Q: The target is a DUF3221 domain-containing protein from Eubacteriales, possibly one domain of it, with this sequence: MDYIIEHEPSITGIVEKVEENFIMIYINTEGYPNGASCKVSLDVENDDSYTDVSVGDEVVVYYNGEIAESAPLQINTVYGITLKTPANRDIE

The starting binder is this nanobody: QVQLVESGGGSVQAGGSLRLSCAASGSLESFKNLAWFRQAPGKGREGVAVIRRTPTYFDAVKGRFTISQDNAKNTLYLQMNSLKPEDTAMYYCAASKIEILYSPRRLDSFFDYWGQGTQVTVSS

Here is the predicted structure of the unmutated complex.
């Protein structure tokens, strides 16, 4: 059983932009901070990092529970991202 | 409960090739991610290749290894070409029902289904 998924805080959002070392999401988690844009940092320089995020995916971001309250919001410590719902296609 | 069993390991000289197989007792299509990991003596377990929609390879094996699956045979493969002594390790087949899009490290922590491993030894 994966400890991160069971124990770490998470938020859900729709991926708006993908860059090399961050993504932008539009948060759709019920409650705070629903309806806000958030910059989600990715650490891609590790030899063992893995990234396969696409614009339009609905994702779950597992993080340390800290959101920097700037414009856009920022999540700077991310433990993993999983797919909740693909945008408008079935999984192949 | 799905079981994964690796085979095809062995000893080979540098420059040689091996093909690893991972047979599943249940449908591989029920999984969102399939992967090969490896662990050399005295080192941590590291990723080798992952298949979600298309293959992704870690830098150490890119261009030399190919991950594939045969759903009719319910088997995951790793074709290993141009083998180097640094490829010596226990190789593990793994699967996850969670669709993993990003892991900064310890990708193996997202996988719940594991084989027991098959040894690959590459001599110079």
């Amino acid at each position: 059983m994966d400890y991160i998924i069971e124990h770490e805080p998470s938020i859900t959002g729709i991926v708006e932009k993908v860059e090399e070392n961050f993504i932008m999401i539009y948060i759709n988690t019920e409650g705070y901070p629903n309806g806000a844009s958030c910059k989600v940092s990715l650490d891609v320089e590790n030899d063992d990092s893995y990234t396969d995020v696409s614009v339009g995916d609905e994702v779950v971001v597992y993080y340390n529970g800290e959101i920097a309250e700037s414009a856009p919001l920022q999540i700077n410590t991310v433990y993993g991202i999983t797919l909740k719902t693909p945008a408008n296609r079935d999984i192949e | 409960q799905v079981q994964l069993v690796e085979s095809g390991g062995g000893s080979v000289q540098a420059g040689g090739s091996l093909r690893l197989s991972c047979a599943a007792s249940g449908s591989l299509e029920s999984f969102k991610n399939l992967a090969w990991f490896r662990q050399a003596p005295g080192k941590g377990r590291e990723g080798v290749a992952v298949i979600r929609r298309t293959p992704t390879y870690f830098d150490a094996v890119k261009g030399r290894f190919t991950i594939s699956q045969d759903n009719a045979k319910n088997t995951l493969y790793l074709q290993m070409n141009s083998l180097k002594p640094e490829d010596t390790a226990m190789y593990y087949c793994a699967a996850s029902k969670i669709e993993i899009l990003y892991s900064p490290r310890r990708l193996d922590s997202f996988f719940d289904y594991w084989g027991q491993g098959t040894q690959v030894t590459v001599s110079s």

Where do they meet?

A: Numbering sequentially along each chain, the site spans the target's N-terminus, an acidic loop from L42 to S54, and strand residues including Y79 to L83. The nanobody's CDR3 lies along that strand and loop, while CDR2 faces target D48, Y50 and D52. All structures and binding outcomes here are computed predictions, and none has been measured.

Q: Tell me whether the binder gains or loses affinity with R to A at position 52 and Y to F at position 102.

A: It loses predicted affinity. In CDR2, alanine gives up the salt bridge to target D52. In CDR3, phenylalanine still nestles against target L42, V78 and I81 but lacks the hydroxyl to hydrogen-bond with the backbone of D43. Either loss could matter.

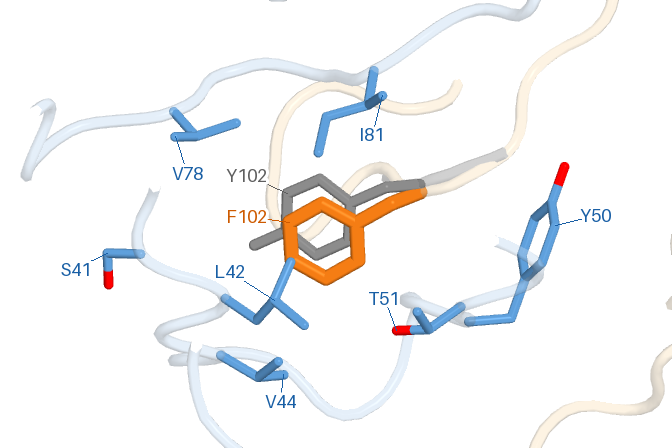
Y to F at position 102 near target L42, V78 and I81, with the old side chain gray, the new one orange and the target's residues blue. Here and below, any dashes link polar atoms that lie close in one sampled model; only those that persist from model to model count as bonds in the text.

Q: Suppose someone swaps in L to W at position 107. Is that an upgrade for binding?

A: No, a large predicted downgrade. Both side chains rest against target Y50, so the contacts don't explain it. The indole may be too bulky for this part of CDR3.

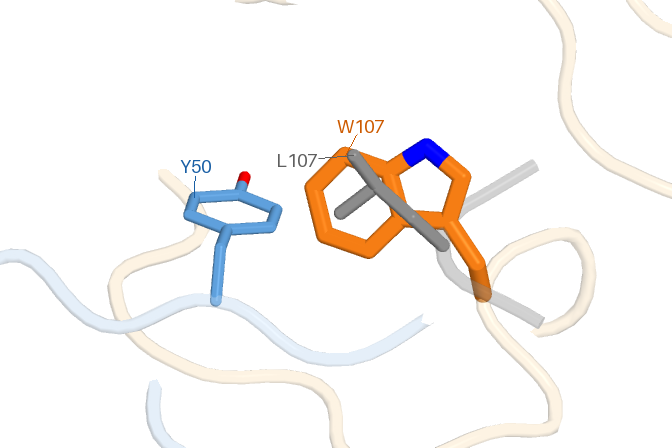
L to W at position 107 beside target Y50.

Q: Do T to Y at position 56 and E to M at position 99 make a gain-of-affinity pair?

A: Yes, predicted affinity improves, and this becomes the best design so far. Binder Y56 offers target Y50 an aromatic ring in place of a small side chain, and binder F58 now reaches Y50 too. M99 keeps the backbone hydrogen bond to target L83 while removing a negative charge near an acidic surface. Either replacement could be responsible.

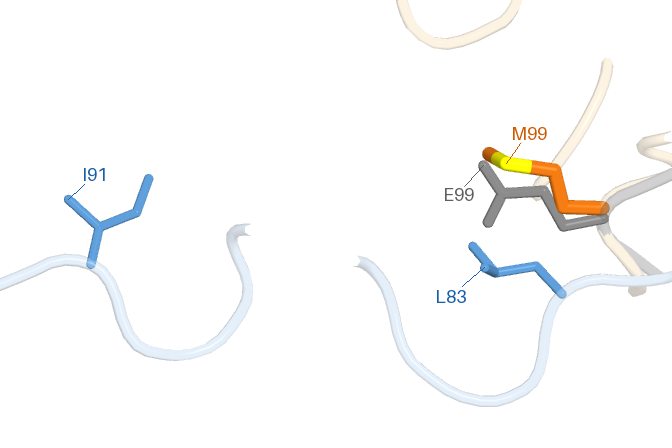
E to M at position 99 near target L83 and I91.

Q: Should L to I at position 101 with R to P at position 106 be considered a gain-of-binding variant?

A: No, predicted binding falls sharply. Isoleucine keeps the backbone bonds to target D52 and I81 and most of leucine's hydrophobic contacts. Proline has no amide hydrogen, and the bond from the binder's backbone at 106 to target D48 disappears. It may also distort CDR3, though the blame can't be divided.

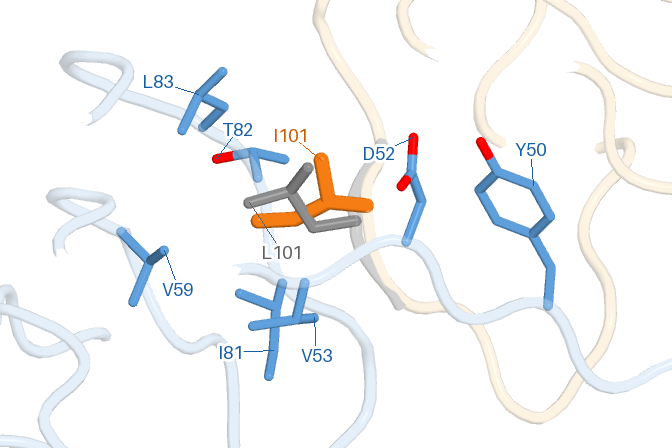
L to I at position 101 among target V53, V59, I81 and L83.

Q: Describe the binding consequence of F to L at position 58 with L to Y at position 101.

A: Decline. The predicted drop is large, and no reliable bound arrangement emerges. Binder F58 normally lies against target D48 and Y50, and L101 against V59, I81 and L83. Losing the first ring or crowding the second site could each be the cause.

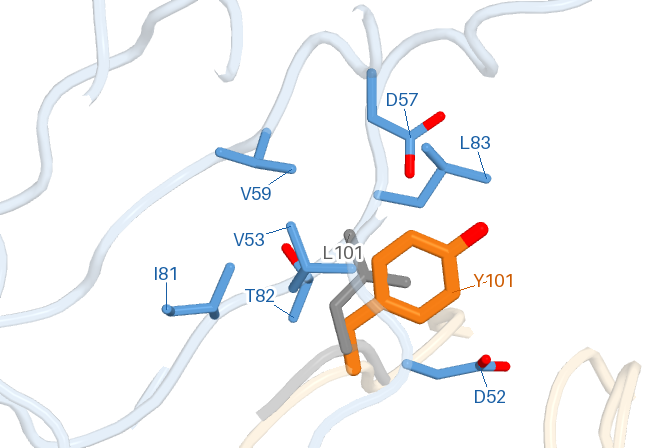
L to Y at position 101 near target V59, I81 and L83.

Q: Does Y to F at position 102, on its own, undermine what the best design so far does well?

A: Yes, it undermines predicted binding. The ring stays by target L42, V78 and I81, but the hydrogen bond to the backbone of D43 goes, along with contacts to T51 and G80. The hydroxyl probably anchors the ring at the polar edge of a hydrophobic patch.

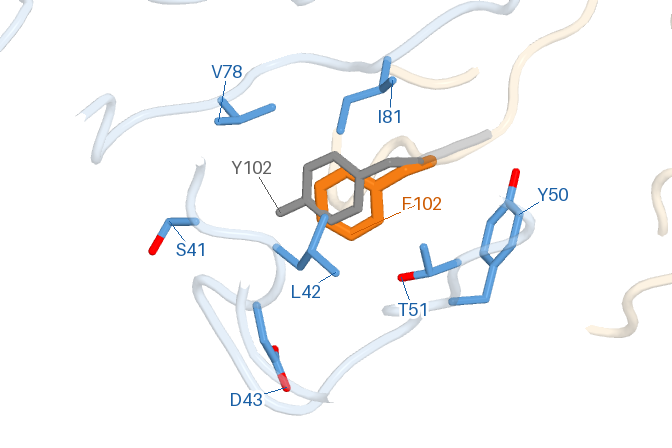
Y to F at position 102 near target L42, D43, V78 and I81.

Q: Tell me whether affinity rises or falls with R to F at position 53 and L to M at position 107.

A: It falls steeply in the prediction. Binder R53 forms salt bridges with target D52 and D57, which phenylalanine cannot do, and the ring lies by target E92 instead. M107 still touches target Y50. The lost charge pairing is a plausible cause, but it isn't isolated.

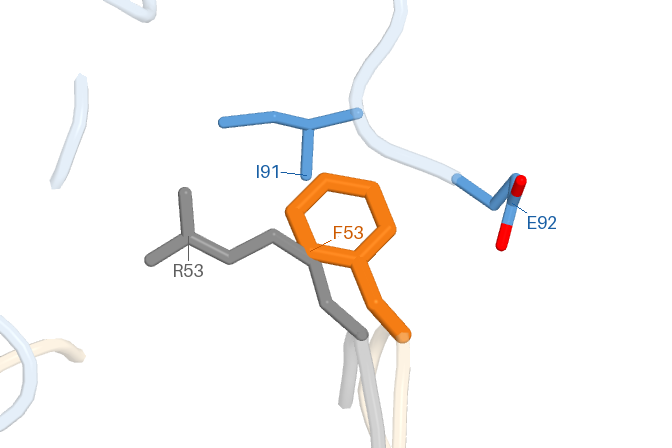
R to F at position 53 near target I91 and E92, with the old binder laid onto the new pose.

Q: Suppose the binder takes L to N at position 101 and F to V at position 110. Is that an upgrade?

A: No, a severe predicted downgrade, with no dependable pose. Asparagine would put a polar amide against hydrophobic target I81 and L83, and valine has less reach than the ring that touches target I5. Both plausibly cost nonpolar contact.

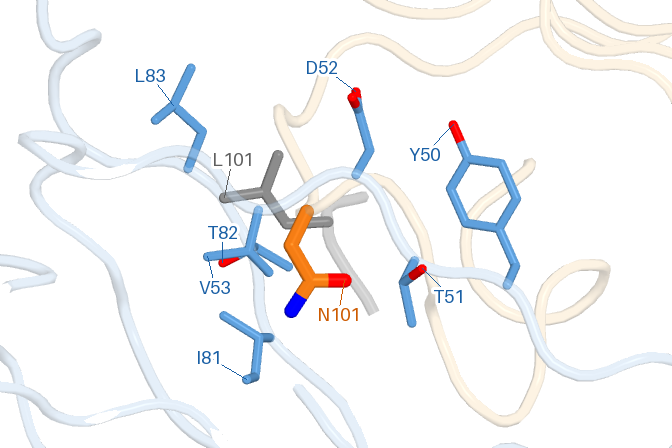
L to N at position 101 near target I81, T82 and L83, with the variant laid onto the earlier design's pose.

Q: Is M to S at position 99 a gain-of-affinity replacement?

A: Yes, predicted affinity improves, and serine is carried forward. It keeps the backbone bond and contact with target L83 and adds a hydrogen bond to target E92. A small polar group may suit this spot better than a long nonpolar one, though neighboring contacts shift too.

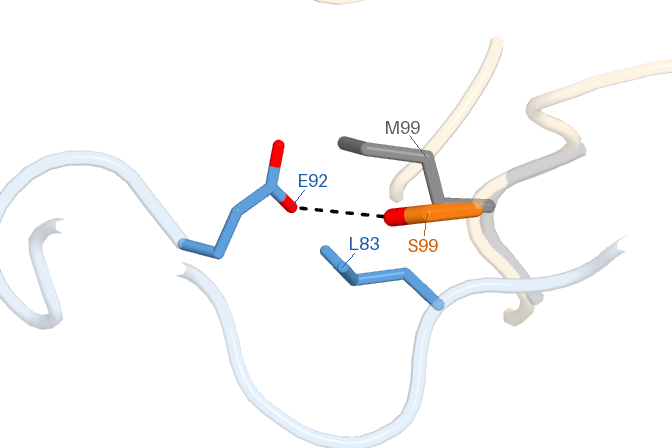
M to S at position 99 near target L83 and E92.

Q: Should V to W at position 50 with F to L at position 110 count as a gain-of-binding variant?

A: No, it loses heavily in predicted binding, and its placement on the target is uncertain. Binder V50 sits against target Y50, where tryptophan may not fit. Leucine also removes the ring beside target I5, so the cause is unresolved.

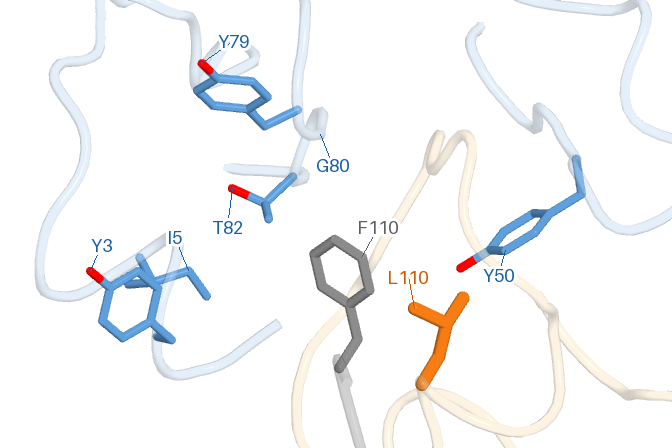
F to L at position 110 near target I5, Y79 and G80.

Q: What follows for binding from R to A at position 52 with S to Y at position 109?

A: Improvement, as predicted, and both replacements are kept. Alanine gives up salt bridges to target D52 and E92, but binder R53 gains a salt bridge to target D57 and a bond to the backbone of target D52. Y109 only grazes target M1, whereas serine touched I4. Removing one arginine may let its neighbor settle better, but neither replacement can take the credit alone.

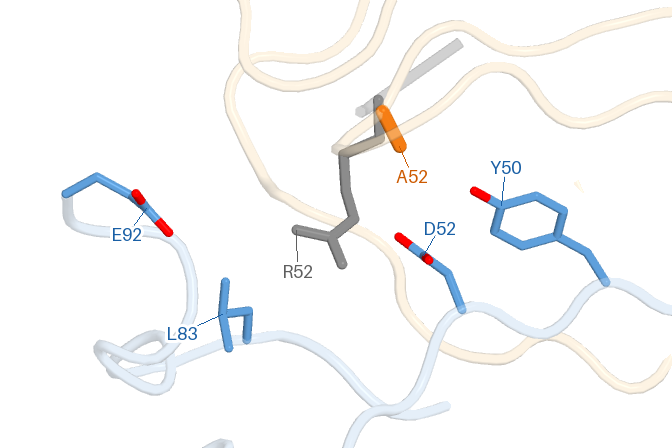
R to A at position 52 near target Y50, D52 and E92.

Q: Do S to R at position 99 and Y to W at position 109 undermine the best design so far?

A: No, predicted binding keeps pace, and the design stays as it is. R99 holds the same backbone bond to target L83, and W109 merely brushes target D2 and I4. Neither side chain appears to add much.

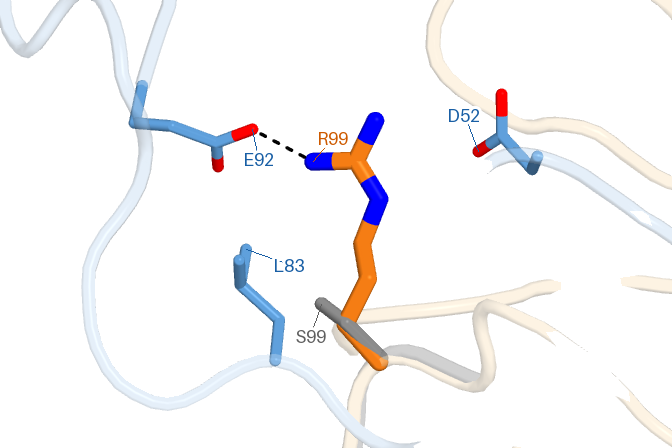
S to R at position 99 near target D52, L83 and E92.

Q: Tell me whether L to W at position 101 with R to K at position 106 gains or loses affinity.

A: It loses a great deal of predicted affinity, and no convincing complex forms. Lysine retains the charge of an arginine that only skims target D48. Tryptophan is the likelier culprit, being much larger than the leucine fitted against target I81, T82 and L83.

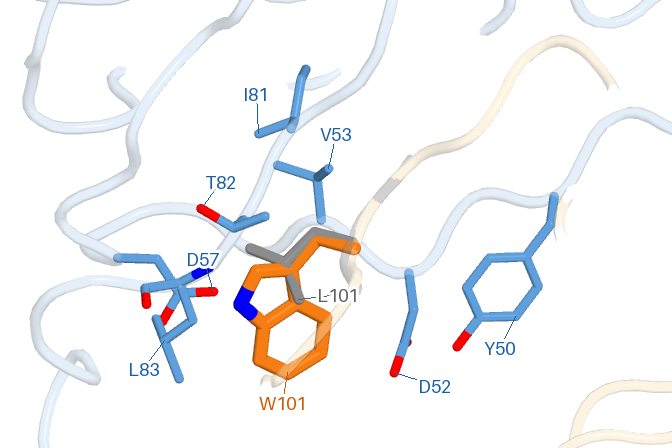
L to W at position 101 near target D52, I81 and L83.

Q: Suppose someone introduces S to Y at position 103 and F to V at position 110. Is that an upgrade?

A: No, a major predicted downgrade. Y103 keeps the backbone bond to target Y50 and reaches M1 and I4, while binder Y102 loses touch with target T51. Valine gives up the ring's light contact with target Y79 and G80. Crowding at 103 or a gap at 110 might unsettle CDR3.

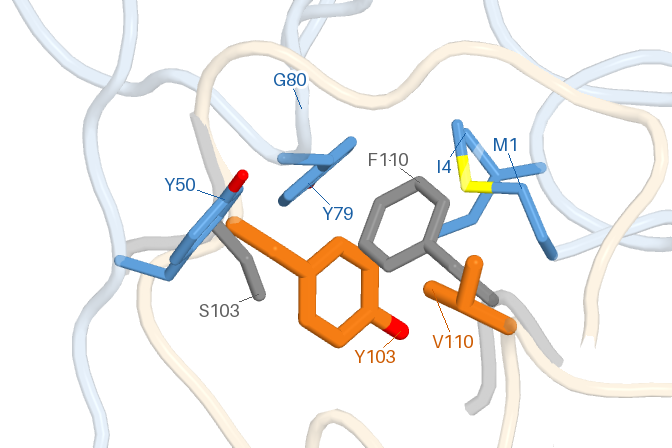
S to Y at position 103 and F to V at position 110 near target M1, I4, Y50 and Y79.

Q: Is P to V at position 104 a gain-of-affinity replacement?

A: No, it greatly reduces predicted affinity. Valine retains proline's contacts with target N46 and Y79, touches D43, and adds a backbone bond to Y79, so the contacts don't account for the drop. Proline's rigidity may hold CDR3 in its binding shape.

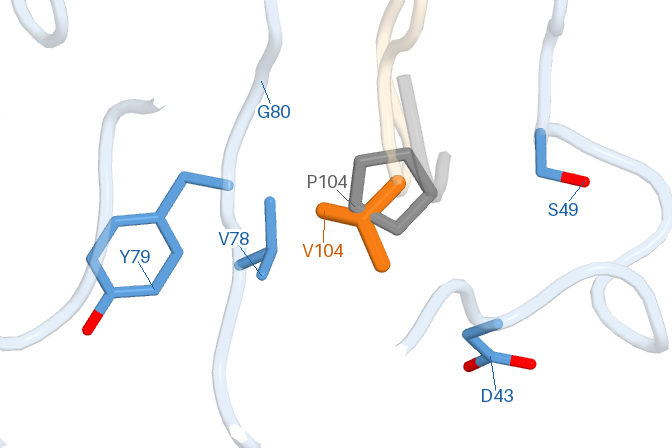
P to V at position 104 near target D43, V78 and Y79.

Q: Should S to N at position 99 with Y to G at position 102 be considered a gain-of-binding variant?

A: No, predicted binding is much weaker. N99 engages target L83 just as serine does. G102 keeps only its backbone bond to target I81, losing the ring's contacts with L42, T51, V78, G80 and I81 and the hydrogen bond to D43. That emptied patch is the probable cause.

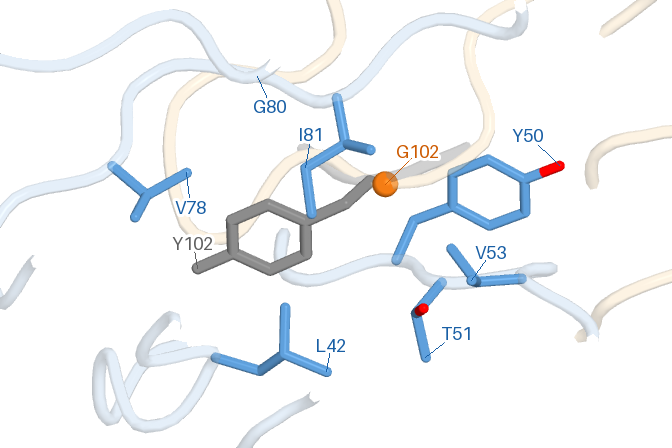
Y to G at position 102 near target L42, T51, V78 and I81.

Q: Give a verdict on the binding effect of L to Y at position 101 with S to G at position 103.

A: Decline. It is a steep predicted one, without a trustworthy pose. Tyrosine again may overfill the space by target I81 and L83, while glycine could loosen the backbone that bonds to target Y50.

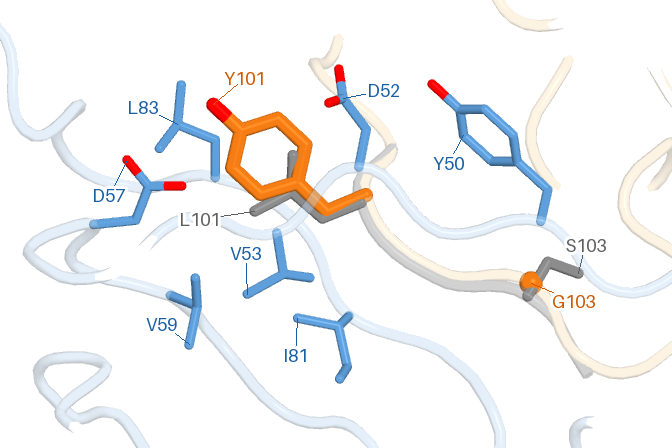
L to Y at position 101 and S to G at position 103 near target Y50, I81 and L83.

Q: Does S to K at position 99 undermine the best design so far?

A: No, it keeps pace in predicted binding, so serine stays. Lysine preserves the backbone bond and contact with target L83 and gains no salt bridge. As with arginine, the backbone seems to do most of the work.

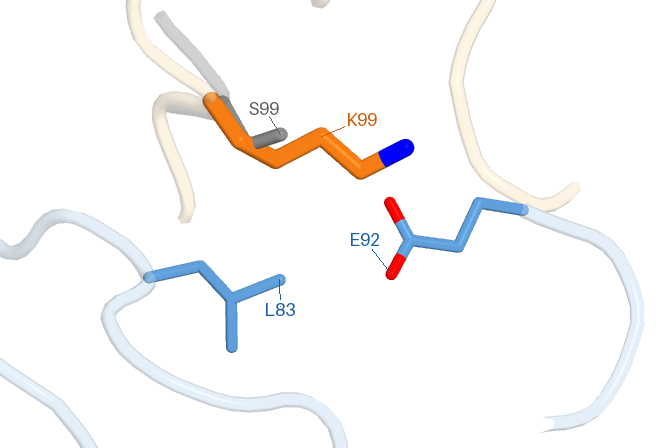
S to K at position 99 near target L83 and E92.

Q: Tell me whether affinity is gained or lost with L to I at position 101 and L to F at position 107.

A: Predicted affinity is lost. I101 keeps the backbone bonds and adds contacts with target V53 and V59, and F107 still meets target Y50. The contacts don't explain the loss, though isoleucine's branching or phenylalanine's bulk could strain the fit.

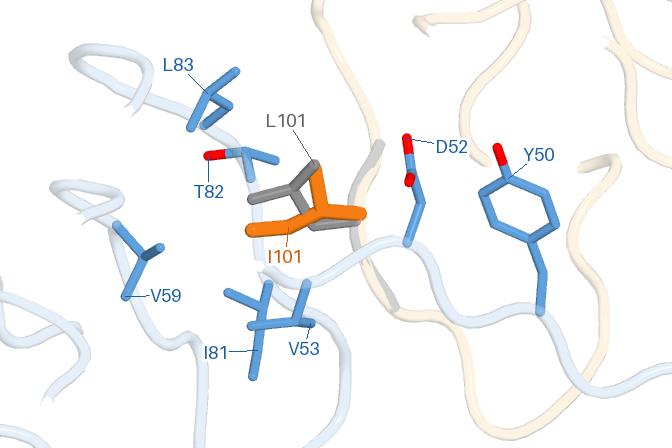
L to I at position 101 among target V53, V59, I81 and L83.

Q: Which design comes out best overall?

A: The one with R to A at position 52, T to Y at position 56, E to S at position 99 and S to Y at position 109. It has a confidently modelled interface and is predicted to bind far better than the start: QVQLVESGGGSVQAGGSLRLSCAASGSLESFKNLAWFRQAPGKGREGVAVIARTPYYFDAVKGRFTISQDNAKNTLYLQMNSLKPEDTAMYYCAASKISILYSPRRLDYFFDYWGQGTQVTVSS

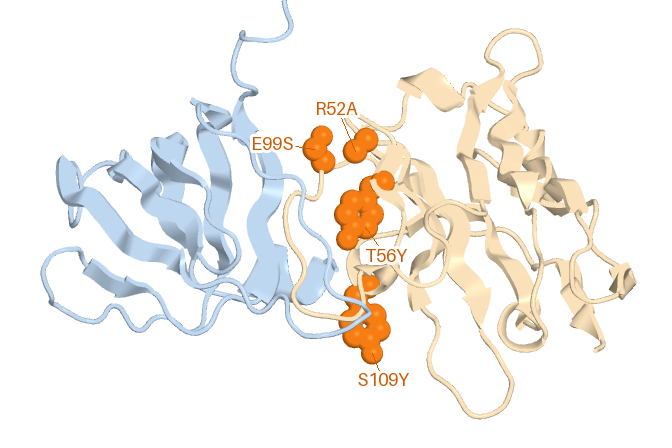
The whole final complex, with the target pale blue, the binder pale orange and the side chains that differ from the start as orange spheres.

Q: What does this target want from a binder?

A: The predictions favor a CDR3 whose backbone at 99 and 101 to 103 hydrogen-bonds to target L83, I81, D52 and Y50. They favor leucine at 101 against the hydrophobic strand, tyrosine at 102 with both ring and hydroxyl, and proline at 104. Position 99 is more forgiving, with serine ahead of methionine and lysine doing about as well as serine.

Around target Y50, the favored design places V50, Y56, F58 and L107. Its R53 pairs with target D52 and D57, while arginine at 52 appears dispensable.

The predictions argue against tryptophan at 107, phenylalanine at 102 and valine at 104, each seen alone. Bulky or polar residues at 101, smaller ones at 110 and loss of the charge at 53 also look unfavorable, although that evidence comes only from paired replacements.